User: The target is a beta-class carbonic anhydrase from Prevotellaceae: MIDEMMRYNRGFVERREYEQFVTSKYPDKRIAIVTCMDTRLIELLPAALGIRNGDVKIIKNAGATITNPFDSTMRSLLVAVYELGVNEVMIIGHTGCGVQGMDASEMLELMRKRGIPDDHISLMRHCGIDLDSWLHGF
The starting design is a 72-residue minibinder: QRLRLRVRRLNPDLFVVRLSPEDLNFLLSNGLGLNQSYDDDGVIYVYVYDGDDVYVYVYDGDDDEVVYDYDQ

In silico complex, binder last:
Amino acid sequence: MIDEMMRYNRGFVERREYEQFVTSKYPDKRIAIVTCMDTRLIELLPAALGIRNGDVKIIKNAGATITNPFDSTMRSLLVAVYELGVNEVMIIGHTGCGVQGMDASEMLELMRKRGIPDDHISLMRHCGIDLDSWLHGF
Amino acid sequence: QRLRLRVRRLNPDLFVVRLSPEDLNFLLSNGLGLNQSYDDDGVIYVYVYDGDDVYVYVYDGDDDEVVYDYDQ
Repeated sequence: MIDEMMRYNRGFVERREYEQFVTSKYPDKRIAIVTCMDTRLIELLPAALGIRNGDVKIIKNAGATITNPFDSTMRSLLVAVYELGVNEVMIIGHTGCGVQGMDASEMLELMRKRGIPDDHISLMRHCGIDLDSWLHGF
Repeated sequence: QRLRLRVRRLNPDLFVVRLSPEDLNFLLSNGLGLNQSYDDDGVIYVYVYDGDDVYVYVYDGDDDEVVYDYDQ
């Protein structure tokens, strides 16, 4: 529940715990990591690589993918490389990823069941979005 | 000029594809996508998407980094 998180944050601020995390926007290791949004990676990934706050840029998406060269992940990587001093990229996947095996037609059906109208889906296609590729996981 | 995919396992659950800035520029300049998957036997698949074509690189090891080149 978000209210419990806000109560925790109030104490965090009162104790000034944010002061120990101060660092700059420039990653000290000059690395950008693209990885999965999976909840199991929040602590695992930093531990496996020995990284701490300020060391790297982390970009998370569904499946640790670059869907096309103009997606949000690529845009973030270009900023990291050309403005923020990154000189190497790691794309880190994991076993048991929920995106693997995702079927675009099944995803669209789930969206329809939760109230997305068919004409909204049709409109997205007419705007040039390839939904079958965009929602496919492998 | 080519895309160099440097693939290795980090631990039983994690694997990495390393890319340089030149590799990112190659993806951008050639309109390419990059994805990966993992099967039940622990084999890692790296996919390069070039429009409707897909190119697959298979990594099945516990060894150090393996380098794959894509040049189209």
Where does it sit?

Model: Binder strand 2 pairs with the target strand running from V89 to G93. Binder helix 1 lies against target M74, L77, V81 and Y82, while strand 3 reaches target T65, I66 and Q100. All structures and binding outcomes here are computed predictions, not measurements.

User: The first round changes binder V17→Y, L34→Q and Q36→M. V17 pairs with target I91, L34 touches T65, I66 and I91, and Q36 hydrogen-bonds to A64's backbone. Does this raise binding?

Model: It doesn't; predicted binding falls sharply. The model cannot place the binder reliably, so there are no new contacts to explain the loss.

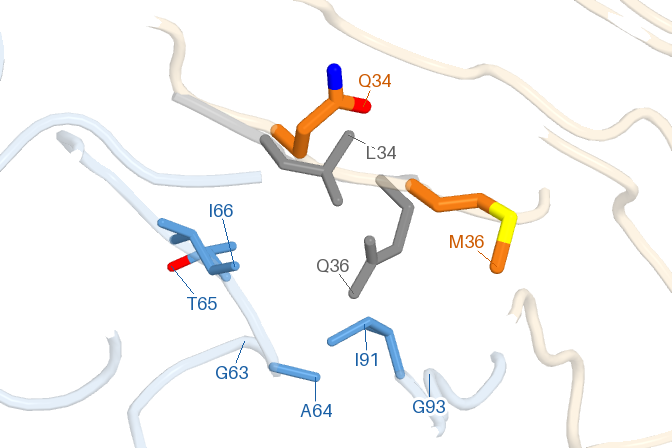
L34→Q and Q36→M near target T65, I66 and I91, with old side chains gray, new ones orange and target residues blue. Throughout, dashed lines are the polar contacts of just the one model drawn; the description keeps to bonds found in a majority of the models.

User: Take V17→H, P21→R and S37→G. V17 pairs with target I91, P21 rests against V81 and N87, and S37 against Q100. Is affinity likely to rise or fall?

Model: It is predicted to fall steeply. H17 keeps the backbone pairing, but R21 loses target N87 and G37 only grazes Q100. Lost packing and glycine's flexibility within a strand may both contribute.

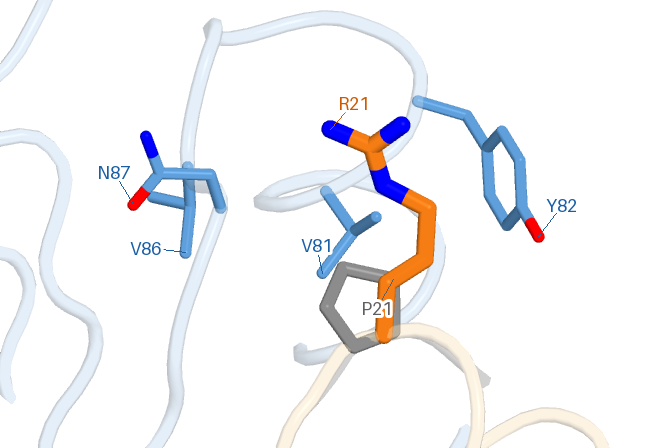
P21→R beside target V81, Y82 and N87.

User: Briefly, L10→T, L27→F and Y38→F? L10 touches target L49 and I92, L27 touches M74, and Y38 meets T95 and Q100.

Model: They badly impair predicted binding. Both phenylalanines add contacts, but T10 has no stable partner, and binder L14 loses target L44. Weaker hydrophobic packing around strands 1 and 2 may outweigh the additions.

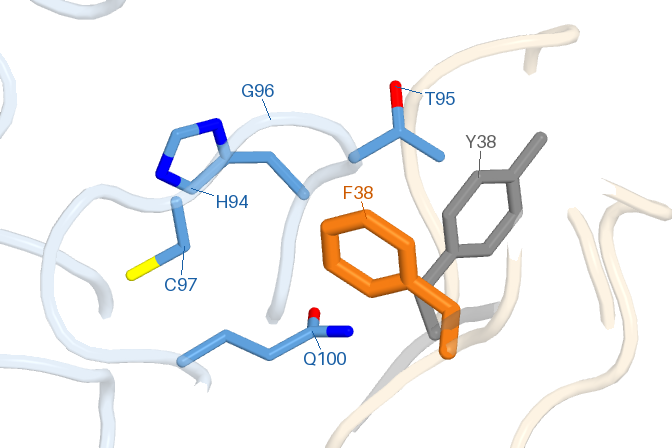
Y38→F near target H94, T95 and Q100.

User: Do N25→I, L27→M and Q36→M raise binding? N25 hydrogen-bonds to target Y82 and Q36 to A64's backbone, while L27 touches M74.

Model: They do in the prediction, making this the running best. I25 rests on target Y82, M27 spans I66 and M74, and M36 reaches I91 and I92. Flexible, nonpolar methionine plausibly suits these hydrophobic surfaces, though no single change can take the credit.

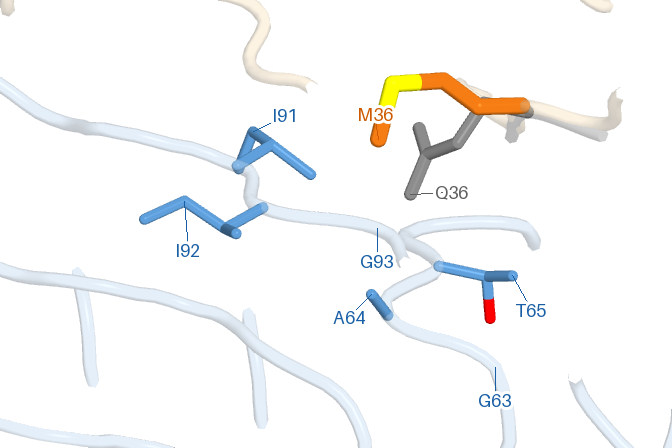
Q36→M among target A64, I91 and I92.

User: On that design, would F15→G and L28→K gain or lose affinity? F15 pairs with target G93 and covers G93 and H94; L28 touches F70, M74 and L78.

Model: A large loss is expected. G15 retains only the backbone bond, and K28 touches target P69 and L78 but leaves F70 and M74. Removing a ring and bringing charge to a hydrophobic patch could both hurt.

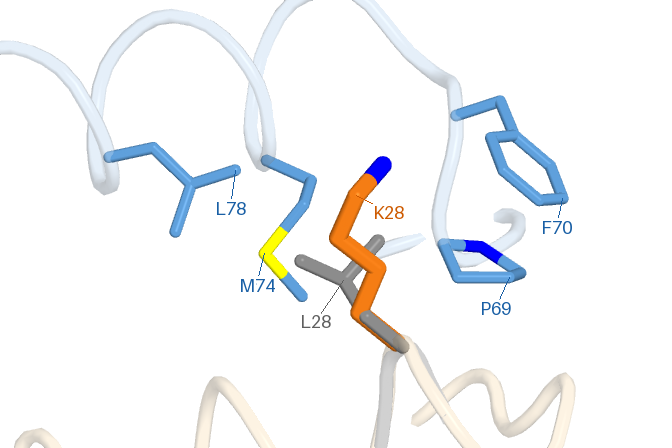
L28→K near target P69, F70, M74 and L78.

User: What about D13→Q, L19→P and I25→K? D13 hydrogen-bonds to target T95, L19 pairs with V89 and touches I91, and I25 meets Y82.

Model: Predicted binding is much weaker. Q13 adds target L44, but K25 scarcely reaches Y82 and P19 loses the backbone bond to V89. Proline lacks an amide hydrogen, so it probably disrupts the strand pairing.

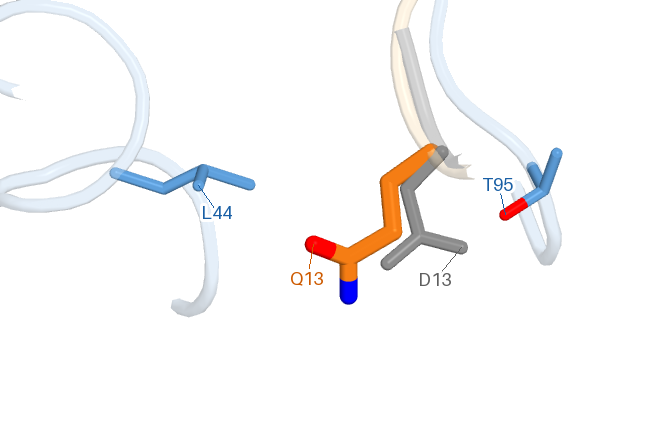
D13→Q beside target L44 and T95.

User: Say whether L10→V, G31→W and M36→F raise binding. L10 touches target L49 and I92, G31 brushes P69 and F70, and M36 contacts I91 and I92.

Model: They don't; modelled binding drops a long way. W31 lies against target P69 and F70, but binder L28 loses M74 and L78. V10 loses its partners and F36 keeps only I91. The tryptophan may displace useful packing.

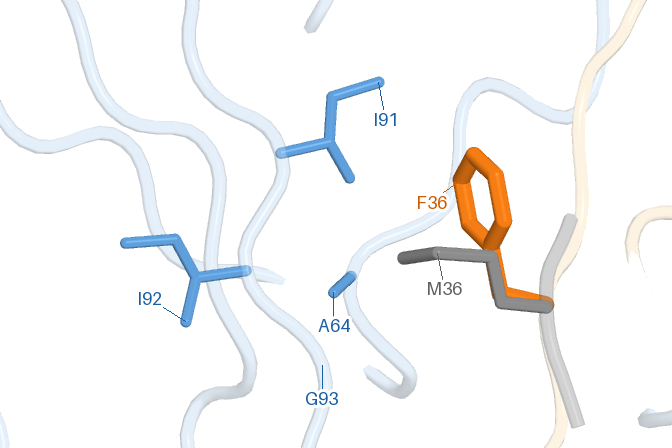
M36→F near target I91 and I92.

User: Assess P12→I, F15→E and L28→I. P12 grazes target T95, F15 covers G93 and H94, and L28 touches F70, M74 and L78.

Model: Predicted affinity suffers heavily. I12 has no lasting contact, E15 keeps only its backbone bond, and I28 loses target F70. As with glycine, losing the ring at 15 is a plausible cause, but position 28 changes both times.

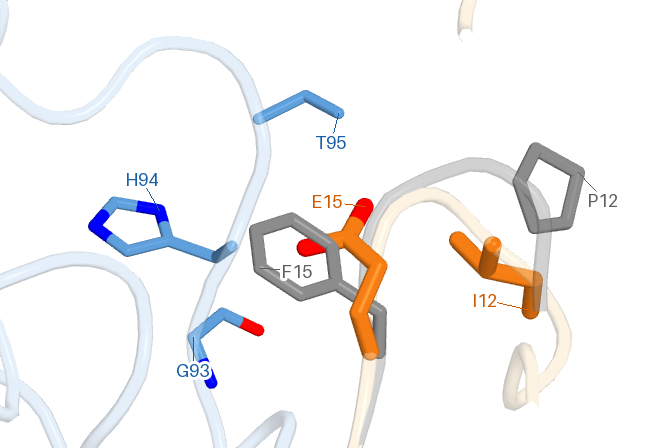
F15→E and P12→I near target G93, H94 and T95.

User: And P21→A with M27→E? P21 touches target V81 and N87, and M27 touches I66 and M74.

Model: They impair predicted binding. A21 gains a backbone bond to target N87 but leaves V81, while E27 holds no steady contact. A carboxylate probably suits the hydrophobic I66 and M74 poorly.

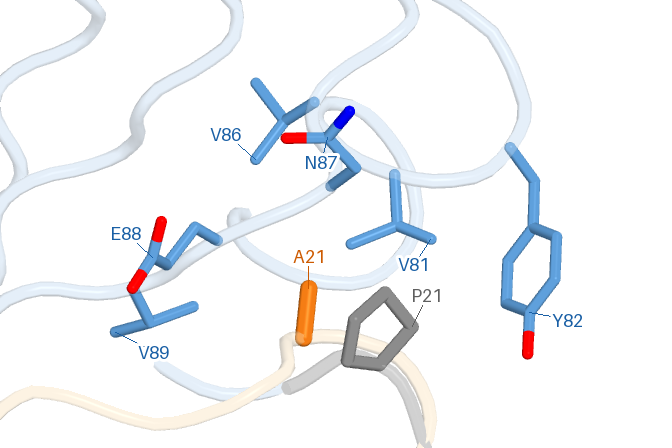
P21→A near target V81, N87 and E88.

User: Do D13→L and Y38→E raise binding? D13 hydrogen-bonds to target T95; Y38 lies against T95, G96 and Q100, bonding to the last two.

Model: They do, computationally, and the pair joins the running best. L13 keeps the backbone bond to target T95 and adds L44. E38 hydrogen-bonds to T95, as does binder P12's backbone. Leucine may supply hydrophobic cover while glutamate takes over aspartate's polar role.

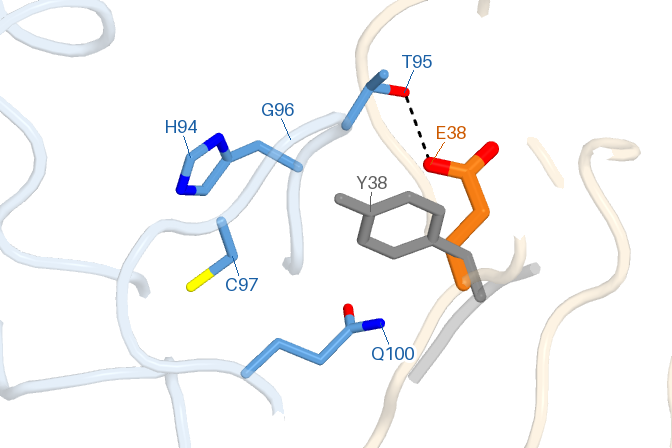
Y38→E beside target T95, G96 and Q100.

User: From there, do L14→R, F15→Y and L28→V gain or lose affinity? L14 touches target L44, I92 and H94, F15 covers G93 and H94, and L28 spans P69, F70, M74 and L78.

Model: They are expected to lose a great deal. R14 bonds to target T95 but leaves L44 and I92, Y15 loses H94, and V28 retains only M74. Thinner packing on both the strand and the helix is the likely reason.

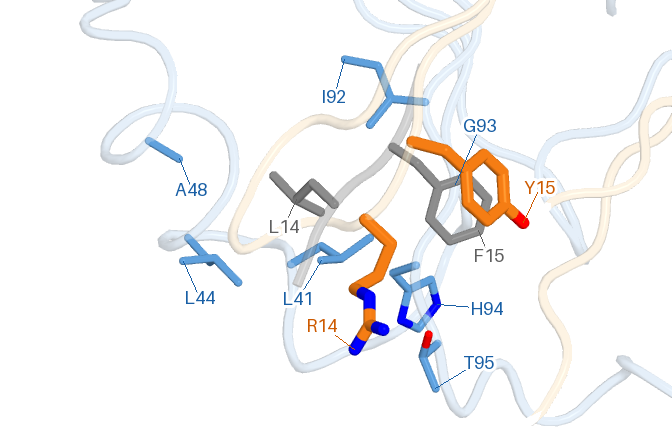
L14→R and F15→Y near target L44, I92, H94 and T95.

User: Briefly, L19→E, L28→S and Y49→M? L19 pairs with target V89 and touches I91, L28 spans P69, F70, M74 and L78, and binder Y49 has no regular partner.

Model: Predicted binding weakens. E19 keeps the pairing but loses target I91, and S28 merely brushes P69. M49 reaches target F138, apparently too little to offset replacing two leucines with polar residues.

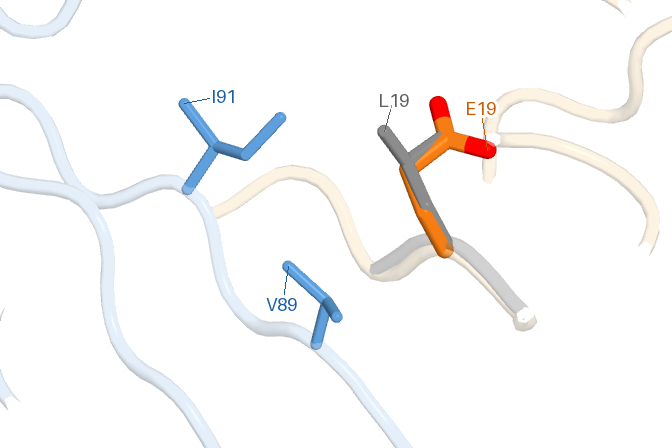
L19→E beside target V89 and I91.

User: Do L13→F and R18→K raise binding? L13 touches target L44 and pairs with T95, and R18 forms a salt bridge with E88.

Model: They don't; predicted binding is flat, so the running best stands. F13 keeps both contacts, while K18 hardly meets target E88. The salt bridge seems dispensable, unless phenylalanine compensates.

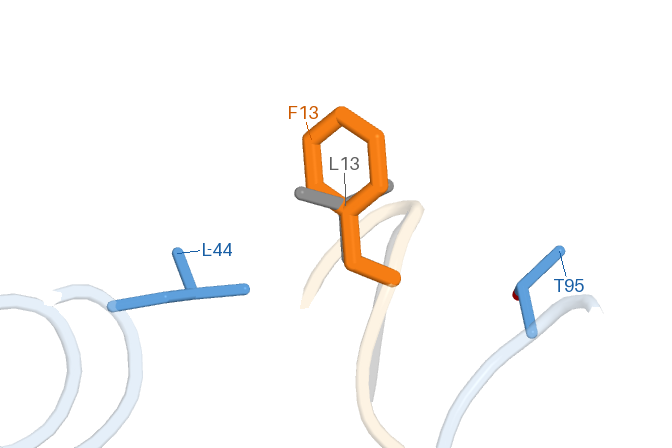
L13→F beside target L44 and T95.

User: Assess F15→Y, L24→I and E38→Q. F15 covers target G93 and H94, L24 touches M74 and L77, and E38 bonds to T95 and Q100.

Model: Predicted affinity holds about level, and none is kept. Y15 preserves the ring's contacts, I24 shifts to target V89, and Q38 retains only its backbone bond to Q100. This suggests that tyrosine is tolerated at 15 and that glutamate's bond to T95 is optional.

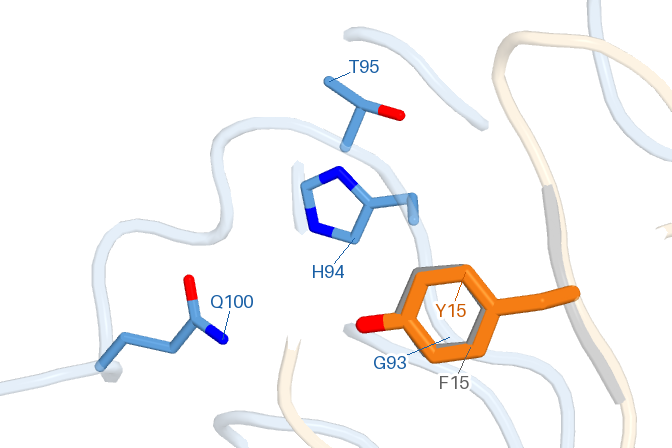
F15→Y near target G93 and H94.

User: What do I25→N and F26→Y do? I25 rests on target Y82, and F26 has no consistent target contact.

Model: They have little predicted effect, leaving the running best unchanged. N25 restores the hydrogen bond to target Y82, and Y26 stays off the interface. The fourth round's gain therefore probably owes more to the methionines.

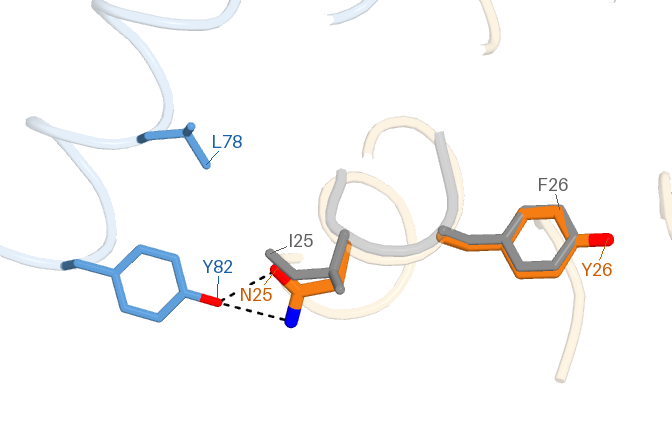
I25→N and F26→Y, with target L78 and Y82.

User: Do L14→R and N35→T raise binding? L14 touches target L44, I92 and H94, and N35 touches T65 and F138.

Model: They don't; computed binding is far lower. T35 loses target F138. R14 again trades L44 and I92 for T95, and binder P12 and L13 again lose their backbone bonds to T95. The repetition implicates arginine, though it is never tried alone.

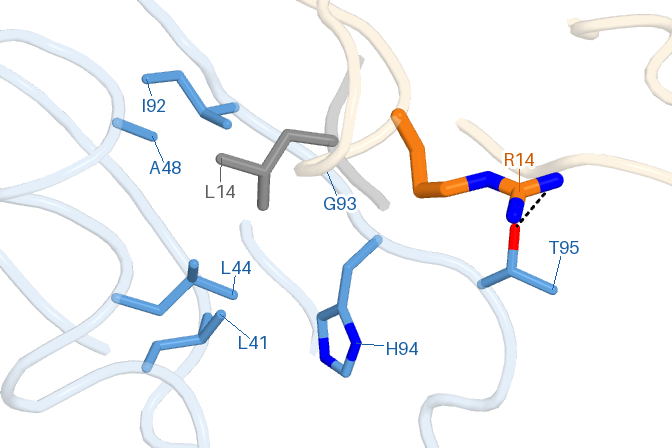
L14→R near target L44, I92, H94 and T95.

User: Which design is best overall?

Model: The tenth round's design, which carries D13→L, N25→I, L27→M, Q36→M and Y38→E. It has a confidently modelled interface and is predicted to bind better than the start: QRLRLRVRRLNPLLFVVRLSPEDLIFMLSNGLGLNMSEDDDGVIYVYVYDGDDVYVYVYDGDDDEVVYDYDQ

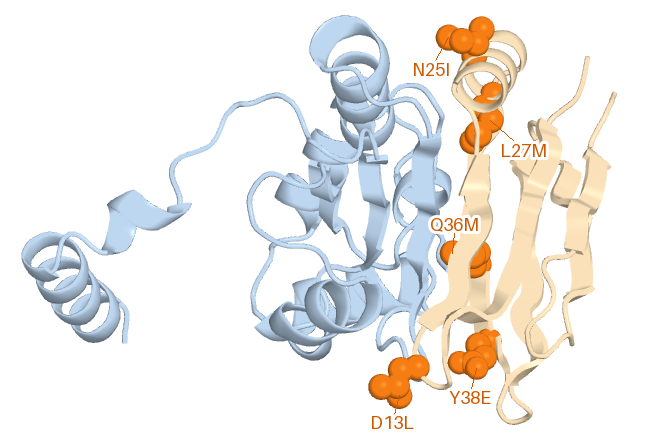
The final complex, with the target pale blue, the binder pale orange and the changed side chains as orange spheres.

User: What does this target want from a binder?

Model: The predictions favor backbone pairing from binder 13, 15, 17 and 19 to target T95, G93, I91 and V89, flanked by hydrophobic side chains. That means leucine at 14 for target L44 and I92, an aromatic ring at 15 for G93 and H94, and leucine at 19 for I91.

They also favor methionine at 27 for target I66 and M74, leucine at 28 for the patch around F70 and M74, and methionine at 36 for I91 and I92. Binder 13 accepts leucine or phenylalanine, while 18, 24, 25 and 38 tolerate some variation.

Avoid charge at 14, 27 and 28, proline within the paired strand, loss of the ring at 15, and smaller side chains at 10 or 28. Because changes come in groups, each of these preferences remains an inference.